The target is the glycine cleavage system H protein from Protostomia.

Target sequence: MTCASLLRSPMNLLLRMSKGHHFNQRITSQRYLSKNSVVNAERRYSEKHEWISLNGEIGTIGISHYAQESLGEIVYCQLPQVGDKYDKGDEVGAVESVKAASEVYTPVSGEIVERNDKAEENPSIINKSCYEKGWLFKLKLTDHNELQKLMSESAYQEFLKRQSHD

Starting binder sequence: DEEKKKKAEKRLIDELERNLKQVQRAIEKAEEDGFTEKSLEEVPAVVPMAVKSMLKAIKKYLAEQ

Co-folded model of the target and the binder:
Amino acid sequence: MTCASLLRSPMNLLLRMSKGHHFNQRITSQRYLSKNSVVNAERRYSEKHEWISLNGEIGTIGISHYAQESLGEIVYCQLPQVGDKYDKGDEVGAVESVKAASEVYTPVSGEIVERNDKAEENPSIINKSCYEKGWLFKLKLTDHNELQKLMSESAYQEFLKRQSHD
Amino acid sequence: DEEKKKKAEKRLIDELERNLKQVQRAIEKAEEDGFTEKSLEEVPAVVPMAVKSMLKAIKKYLAEQ
Repeated sequence: MTCASLLRSPMNLLLRMSKGHHFNQRITSQRYLSKNSVVNAERRYSEKHEWISLNGEIGTIGISHYAQESLGEIVYCQLPQVGDKYDKGDEVGAVESVKAASEVYTPVSGEIVERNDKAEENPSIINKSCYEKGWLFKLKLTDHNELQKLMSESAYQEFLKRQSHD
Repeated sequence: DEEKKKKAEKRLIDELERNLKQVQRAIEKAEEDGFTEKSLEEVPAVVPMAVKSMLKAIKKYLAEQ
């Protein structure tokens, strides 16, 4: 039993919880952290109402405010497994309310690196916080050029206006 | 090879358990809320999707063998 073994196990857990704790404390100290999020946090959107926010090689994916509002209160979500690989446009999961079900498609190609267990545990968090706490999965992008084909916030809002006439 | 098979079995078991937990939580919520129309509606919304997801996980596991 070496000191390195002990230092890795409990210290690494505390550091990971500390990072998650800083995220939870972000609301209280948002002005201290907002400039970091502004640099990396701009969301891009697909026509299927998924969003992606990029941090380095890792993209966080969820569904848009429009999508969760259209579904109503979500009671079930099926999330992809860590390690699975997908191509852009592949079905990776589903969200369901008592009113409707919707497949979730990945807006970009990549390998799943994290799933949001809190959304699986309490799916209504997707309704309450679709862009923050209600993300669905994270993936490591395999083709960053695919981001250029996604809509900016303003393009997405314009897309929604055209879609509502149909 | 044997370690790969064990990991695939573990992944299948984990996915089955995750779906069963979602069903269990939907039922527990209905009990806690007193079987209201809203909470009872959630059970038939959750159960078919959980079953579909578990069947998909089983098929994927078998295809990988």

All structures and binding outcomes here are computed rather than measured, so they may be mistaken.

## Step 1: E42H/A45R

Both mutations fall on the binder's second helix. E42 rests against target V75, close to the like-charged E73, and A45 touches target V98. The variant is inferior to the starting design by the score and is dropped. It cannot be placed confidently on the target, so its contacts are unknown. Arginine may be too long for the space beside V98, but the histidine could also be responsible.

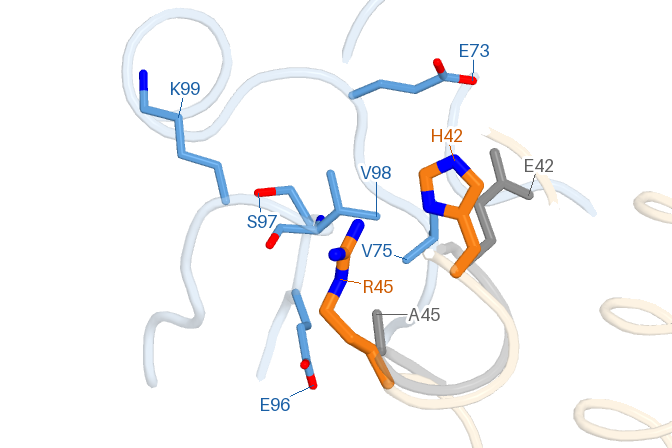
E42H/A45R overlaid on the earlier pose, with old side chains gray, new ones orange and target residues, including E73, V75 and V98, blue. Each close-up shows one of several predicted models, with close polar atoms joined by dashes; the text goes by what most predictions agree on, which may be fewer bonds.

## Step 2: R11T/S53W

On helix 1, binder R11 hydrogen-bonds to target Q81 and forms a salt bridge with D84. On helix 2, S53 only grazes target Y76 and Q78. By the score, the pair is superior, and it becomes the running best. T11 keeps the packing and backbone hydrogen bond with Q81 but loses the other bond and the salt bridge. W53 spreads across target Q78, E91, V92, G93 and A94. The broad indole ring probably supplies the gain by covering surface that serine cannot reach, though neither mutation is tested alone.

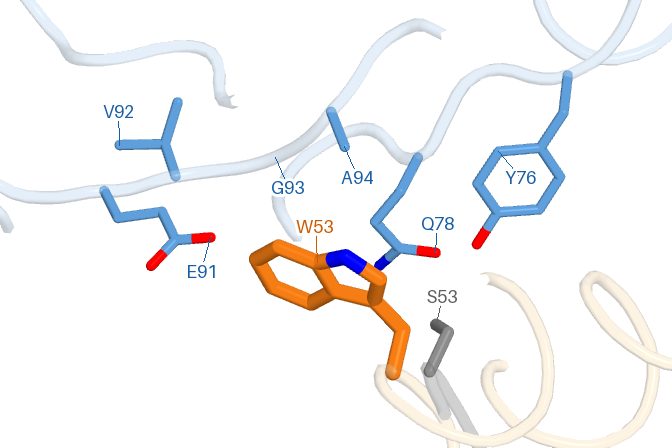
S53W beside target Y76, Q78 and E91 through A94.

## Step 3: R18K/A45G

Binder R18, on helix 1, hydrogen-bonds to target Q81, pairs with E120 and lies against the like-charged R115. Binder A45 touches target V98. The result is far inferior by the score, and the running best stands. No reliable pose emerges. Lysine offers fewer hydrogen-bonding options than arginine, while glycine removes a packing methyl group and tends to loosen helices; either could matter.

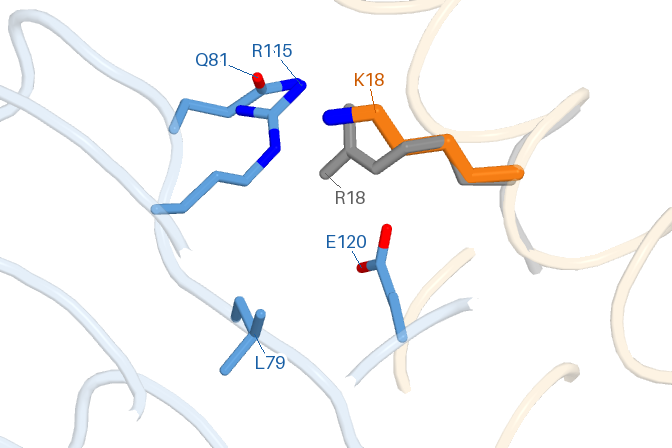
R18K overlaid on the earlier pose, near target Q81, R115 and E120.

## Step 4: T11L

Binder T11 packs against target Q81 and makes a backbone hydrogen bond to it. Leucine here proves far inferior by the score and is discarded. With the binding mode uncertain, contacts cannot explain the drop. A purely hydrophobic side chain may be a poor neighbour for this polar part of the target.

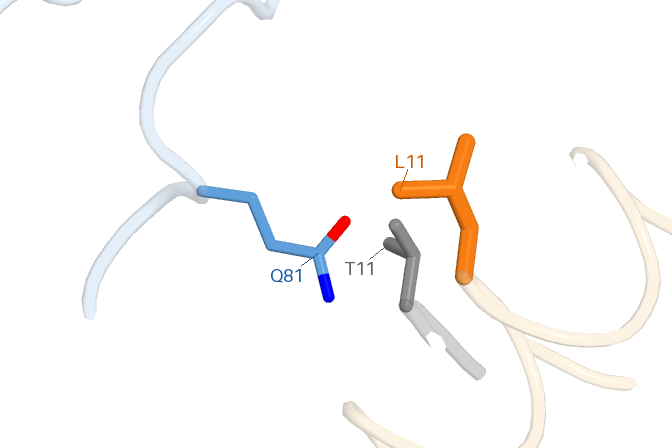
T11L next to target Q81.

## Step 5: M49V/W53Y

These residues sit one turn apart on helix 2. Binder M49 lies on target Y76, A94 and E96, and W53 covers target Q78 and E91 through A94. The score puts the variant far inferior to the running best, which is kept. There is no dependable placement to inspect. Both side chains shrink, which may thin the packing across two adjoining patches.

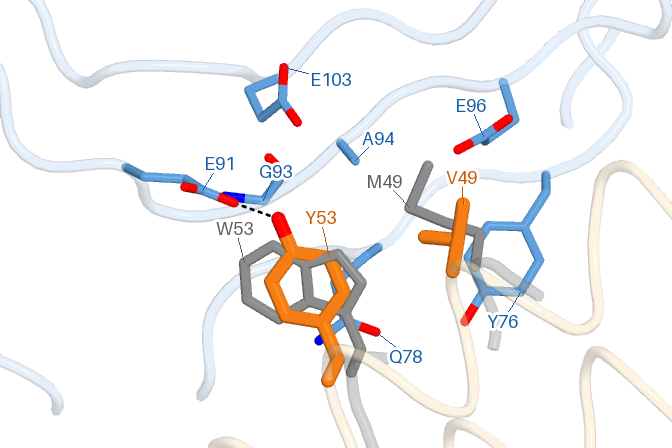
M49V/W53Y among target Y76, Q78, A94 and E96.

## Step 6: E15D/K52N

Binder E15, on helix 1, hydrogen-bonds to target Q78, while K52, on helix 2, forms salt bridges with target E91 and E103. This pair is inferior by the score and is not retained. The shorter D15 bonds to target Q81 instead, and N52 has no lasting contact. The lost charge pairs are a plausible cost, inseparable here from the switched hydrogen bond.

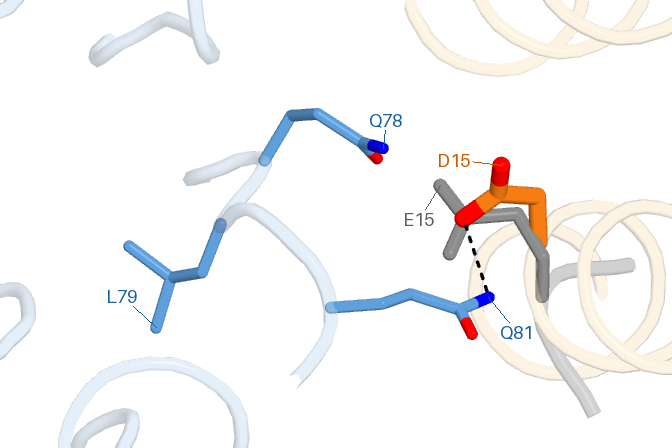
E15D with target Q78, L79 and Q81.

## Step 7: E42K/A45V/W53F

Along helix 2, binder E42 touches target V75 and V98, A45 touches V98, and W53 spans target Q78 and E91 through A94. Together the mutations are inferior by the score, so none is kept. K42 gains a salt bridge with target E73, and V45 reaches both valines. F53 meets target Y76, Q78 and A94 but leaves E91 through G93. Elsewhere, binder A50 gains contact with Y76, while binder N19 and K52 lose their links to Q78 and E103, respectively. The smaller ring and these lost bonds may outweigh the additions.

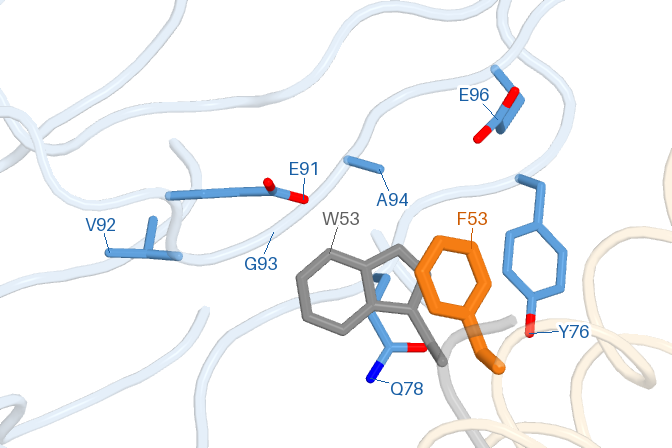
W53F facing target Y76, Q78 and E91 through A94.

## Step 8: Q22F/M49F

Binder Q22, on helix 1, lies against target Y76 and E120 and hydrogen-bonds to the backbone of C77. Binder M49 touches target Y76, A94 and E96. Far inferior by the score, the variant is set aside. Its pose is unresolved, but phenylalanine cannot replace the side-chain hydrogen bond at position 22, which makes that loss a reasonable suspect.

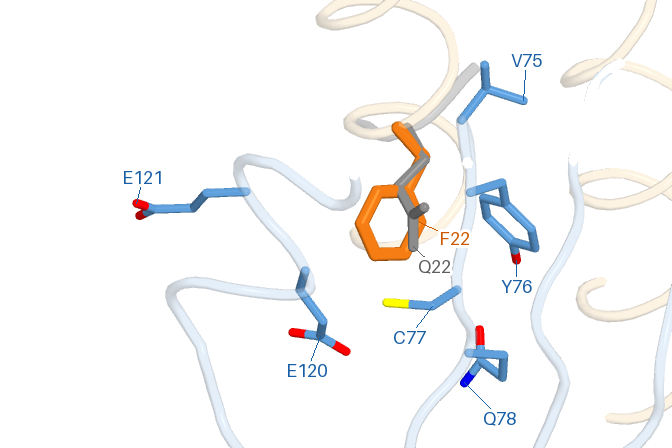
Q22F near target Y76, C77 and E120.

## Step 9: V46H

Binder V46, on helix 2, nestles against target V75 and Y76. Histidine in its place is far inferior by the score, and valine stays. The prediction does not settle on a trustworthy complex. A larger, polar ring probably fits poorly against this hydrophobic patch.

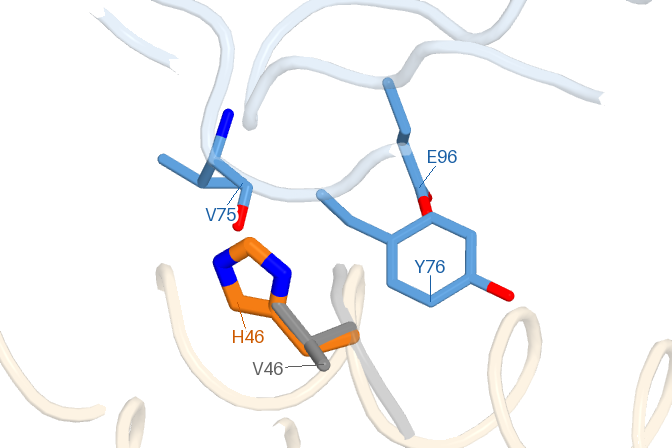
V46H overlaid on the earlier pose, beside target V75, Y76 and E96.

## Step 10: Q22K

Binder Q22 contacts target Y76 and E120 and bonds to the C77 backbone. With lysine here, the design is superior by the score and takes over as the running best. K22 preserves those contacts and adds a hydrogen bond to target Q78 and a salt bridge with E120. Binder R18 and R25 each give up a contact with E120, and K52 loses its pairing with target E103. Lysine seems to repay these losses because its flexible stem can pack while its charged tip serves several acceptors.

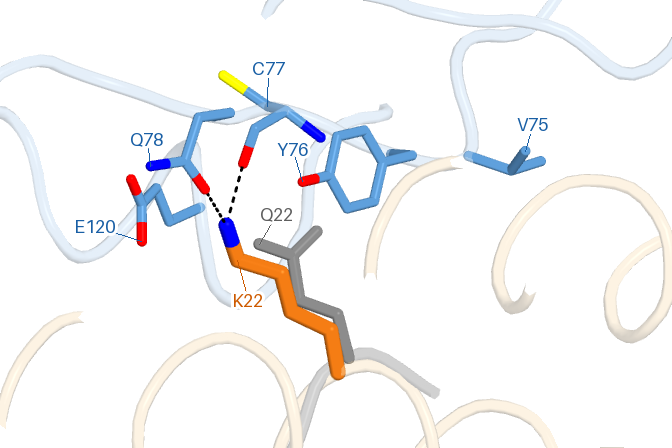
Q22K among target Y76, C77, Q78 and E120.

## Step 11: T11R/P48R

Binder T11 now simply rests against target Q81, and P48, within helix 2, has no persistent target contact. The combination is superior by the score, and both mutations carry forward. The restored R11 packs against Q81 with a backbone hydrogen bond, while R48 forms a salt bridge with target E96. Removing proline may also steady the helix, although the share of each mutation is unknown.

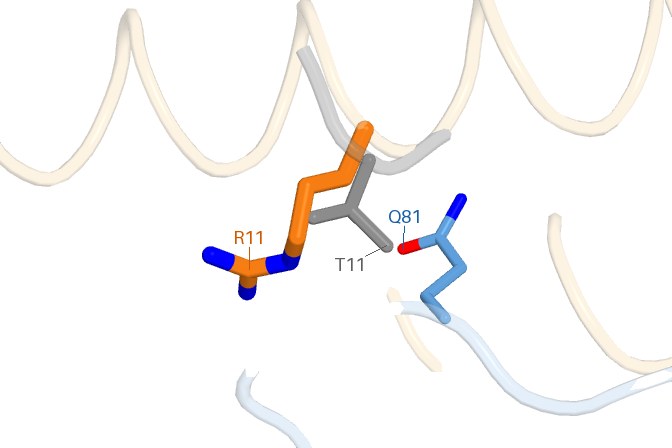
T11R alongside target Q81.

## Step 12: D14Y/E15F/E42D

On helix 1, binder D14 brushes target Q81, and E15 hydrogen-bonds to Q78 and Q81. Binder E42 lies on target V75 and V98, near E73. By the score this variant is far inferior, leaving the running best unchanged. The binder shifts: both new rings meet target P80, Y14 bonds to target R115, and D42 loses steady contact. The hydrogen bonds of E15 disappear, as do those from binder R11 to Q81 and K22 to Q78. The aromatic packing appears to come at the expense of a more useful polar network.

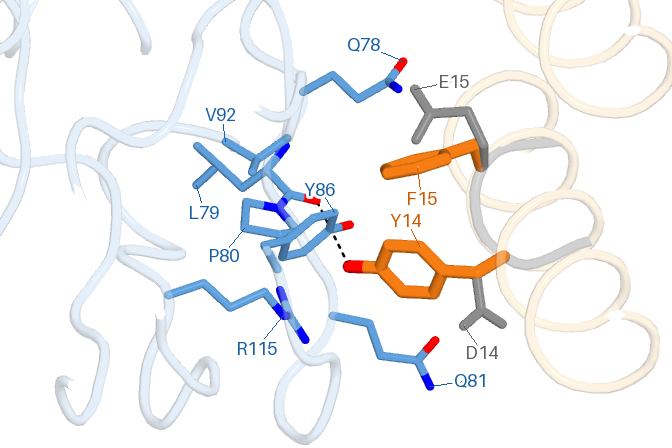
D14Y/E15F near target Q78, P80, Q81 and R115, with the old binder overlaid on the new pose.

## Step 13: M49Y

Binder M49 sits against target Y76 and E96. Tyrosine is about level with it by the score, so methionine remains. Y49 keeps both contacts and reaches target S97, bonding to its backbone, and binder W53 gains a hydrogen bond to E96. In exchange, binder N19 loses its bond to target Q78, V46 its contact with Y76, and R48 its salt bridge with E96. Gains and losses seem to cancel, and an aromatic ring is evidently tolerable here.

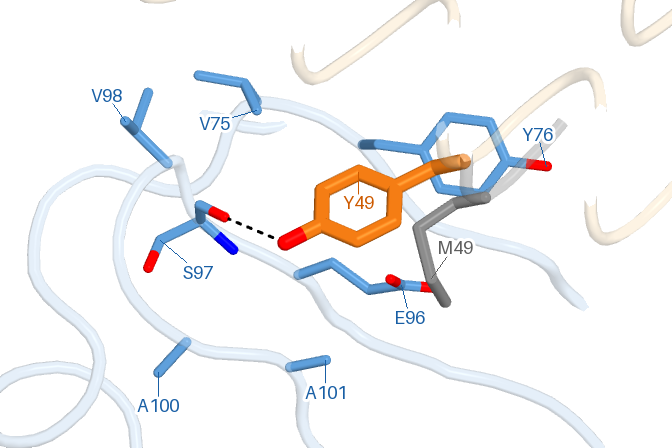
M49Y with target Y76, E96 and S97.

## Step 14: K22A/E42D

Binder K22 engages target Y76, C77, Q78 and E120, while E42 touches target V75 and V98. Shortening both gives a design far inferior by the score, and it is dropped. A22 retains only Y76, and D42 only V75. Losing two hydrogen bonds and a salt bridge at position 22 is a likely cause, but E42D also features in step 12 and may contribute.

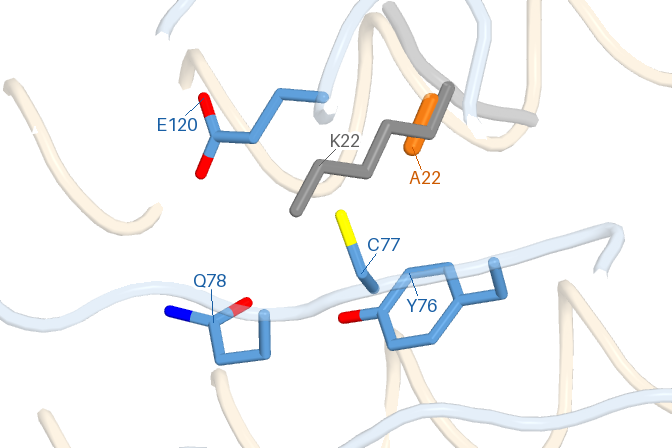
K22A opposite target Y76, C77, Q78 and E120.

## Step 15: K6R/Q24S/A45V

Binder K6 and Q24, both on helix 1, make no sustained target contact, and A45 only skims target V75, E96 and V98. The trio comes out superior by the score and is adopted as the running best. R6 and S24 stay off the interface. V45 packs against all three target residues, though binder V46 loses contact with Y76. Valine plausibly fills a shallow gap, but the other mutations may help indirectly, and A45V was also part of the inferior variant in step 7.

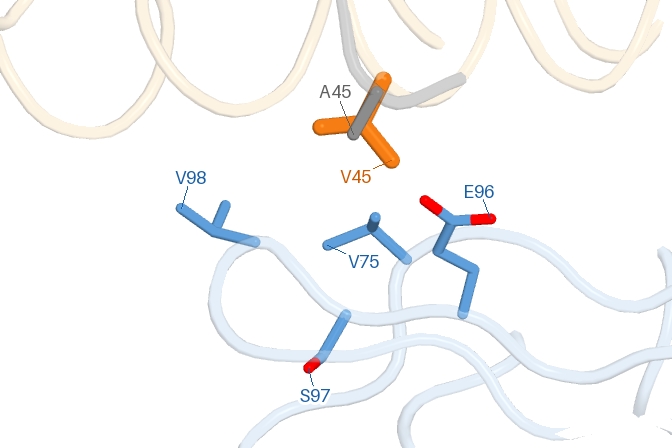
A45V beside target V75, E96 and V98.

## Step 16: E15Q/K22Y/W53T

Binder E15 bonds to target Q78 and Q81, K22 links target Y76, C77, Q78 and E120, and W53 covers target Y76, Q78, G93 and A94. The outcome is far inferior by the score, and the running best holds. Q15 keeps only the Q81 bond. Y22 bonds to E120 and touches target E121 but leaves the strand around C77. T53 bonds to Y76 and touches Q78 without reaching G93 or A94. Erosion at several sites probably adds up.

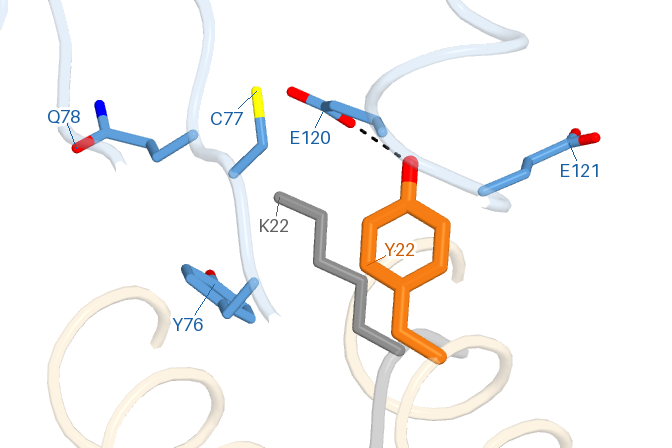
K22Y near target Y76, C77, E120 and E121.

## Step 17: K22P/E42F/K60R

Binder K22 bonds to target C77, Q78 and E120, E42 rests on target V75 and V98, and K60, late in helix 2, just reaches target D84. This set is far inferior by the score and goes no further. No credible pose is available. Proline removes the charged tip at position 22 and may distort helix 1, though the other mutations cannot be cleared.

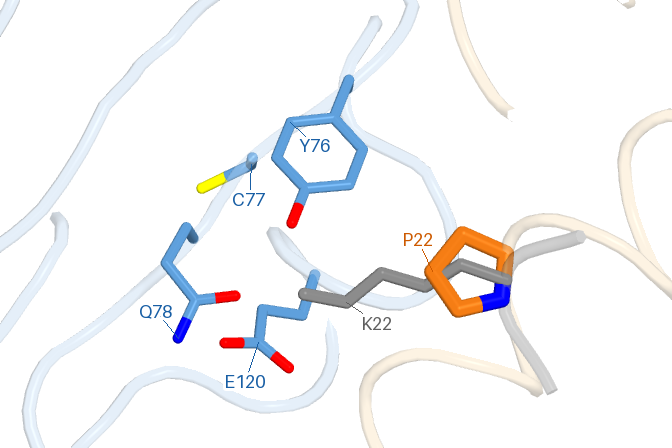
K22P overlaid on the earlier pose, by target Y76, C77, Q78 and E120.

## Step 18: M49W/W53Q/K60H

Binder M49 contacts target Y76 and E96, W53 covers target Y76, Q78, G93 and A94, and K60 grazes target D84. Against the running best, the variant is far inferior by the score and is not kept. W49 adds target A101, but Q53 leaves G93 and A94, and H60 makes no stable contact. Binder V45 and R48 also lose E96, and E41 loses target V98. Moving the tryptophan by one turn probably uncovers one patch while crowding another.

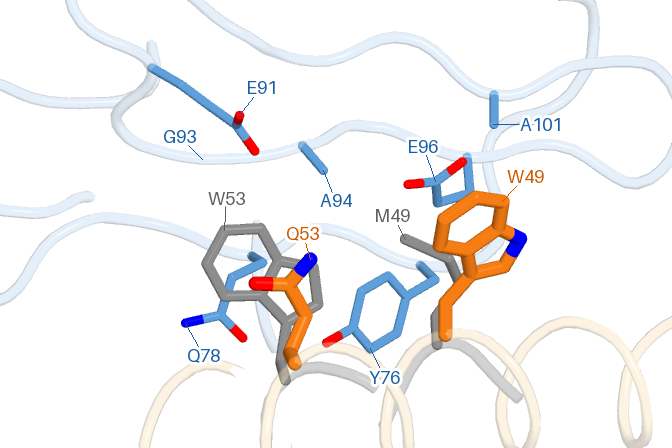
M49W/W53Q among target Y76, Q78, A94, E96 and A101.

## What the predictions favor

The overall best is the design from step 15, far superior to the start by the score and with a confidently predicted interface. It carries K6R/Q22K/Q24S/A45V/P48R/S53W, with position 11 back at arginine.

Final sequence: DEEKKRKAEKRLIDELERNLKKVSRAIEKAEEDGFTEKSLEEVPVVVRMAVKWMLKAIKKYLAEQ

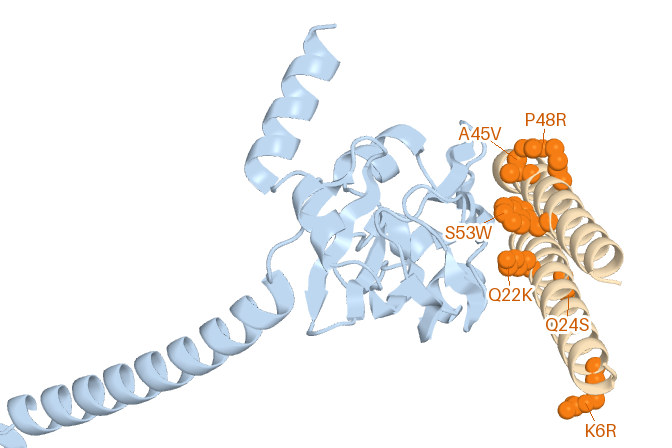
The final complex, with the target pale blue, the binder pale orange and side chains that differ from the start as orange spheres.

On binder helix 1, the predictions favor polar side chains. Lysine at 22, the only improvement isolated by a single mutation, links target C77, Q78 and E120. Binder E15 and N19 add hydrogen bonds around target Q78, and R18 lies against target R115. Position 11 accepts arginine or threonine beside target Q81.

On helix 2, they favor well-sized packing groups: tryptophan at 53 over target G93 and A94, methionine or tyrosine at 49 against target Y76, and valines at 45 and 46 on target V75. Around these, binder K38, R48 and K56 pair with target E73, E96 and E91, respectively.

The clearest things to avoid for predicted binding are leucine at 11 and histidine at 46. Combined mutations also argue, less directly, against smaller residues at 53, hydrophobic or aromatic residues or proline at 22, aromatic rings at 14 and 15, and aspartate at 42.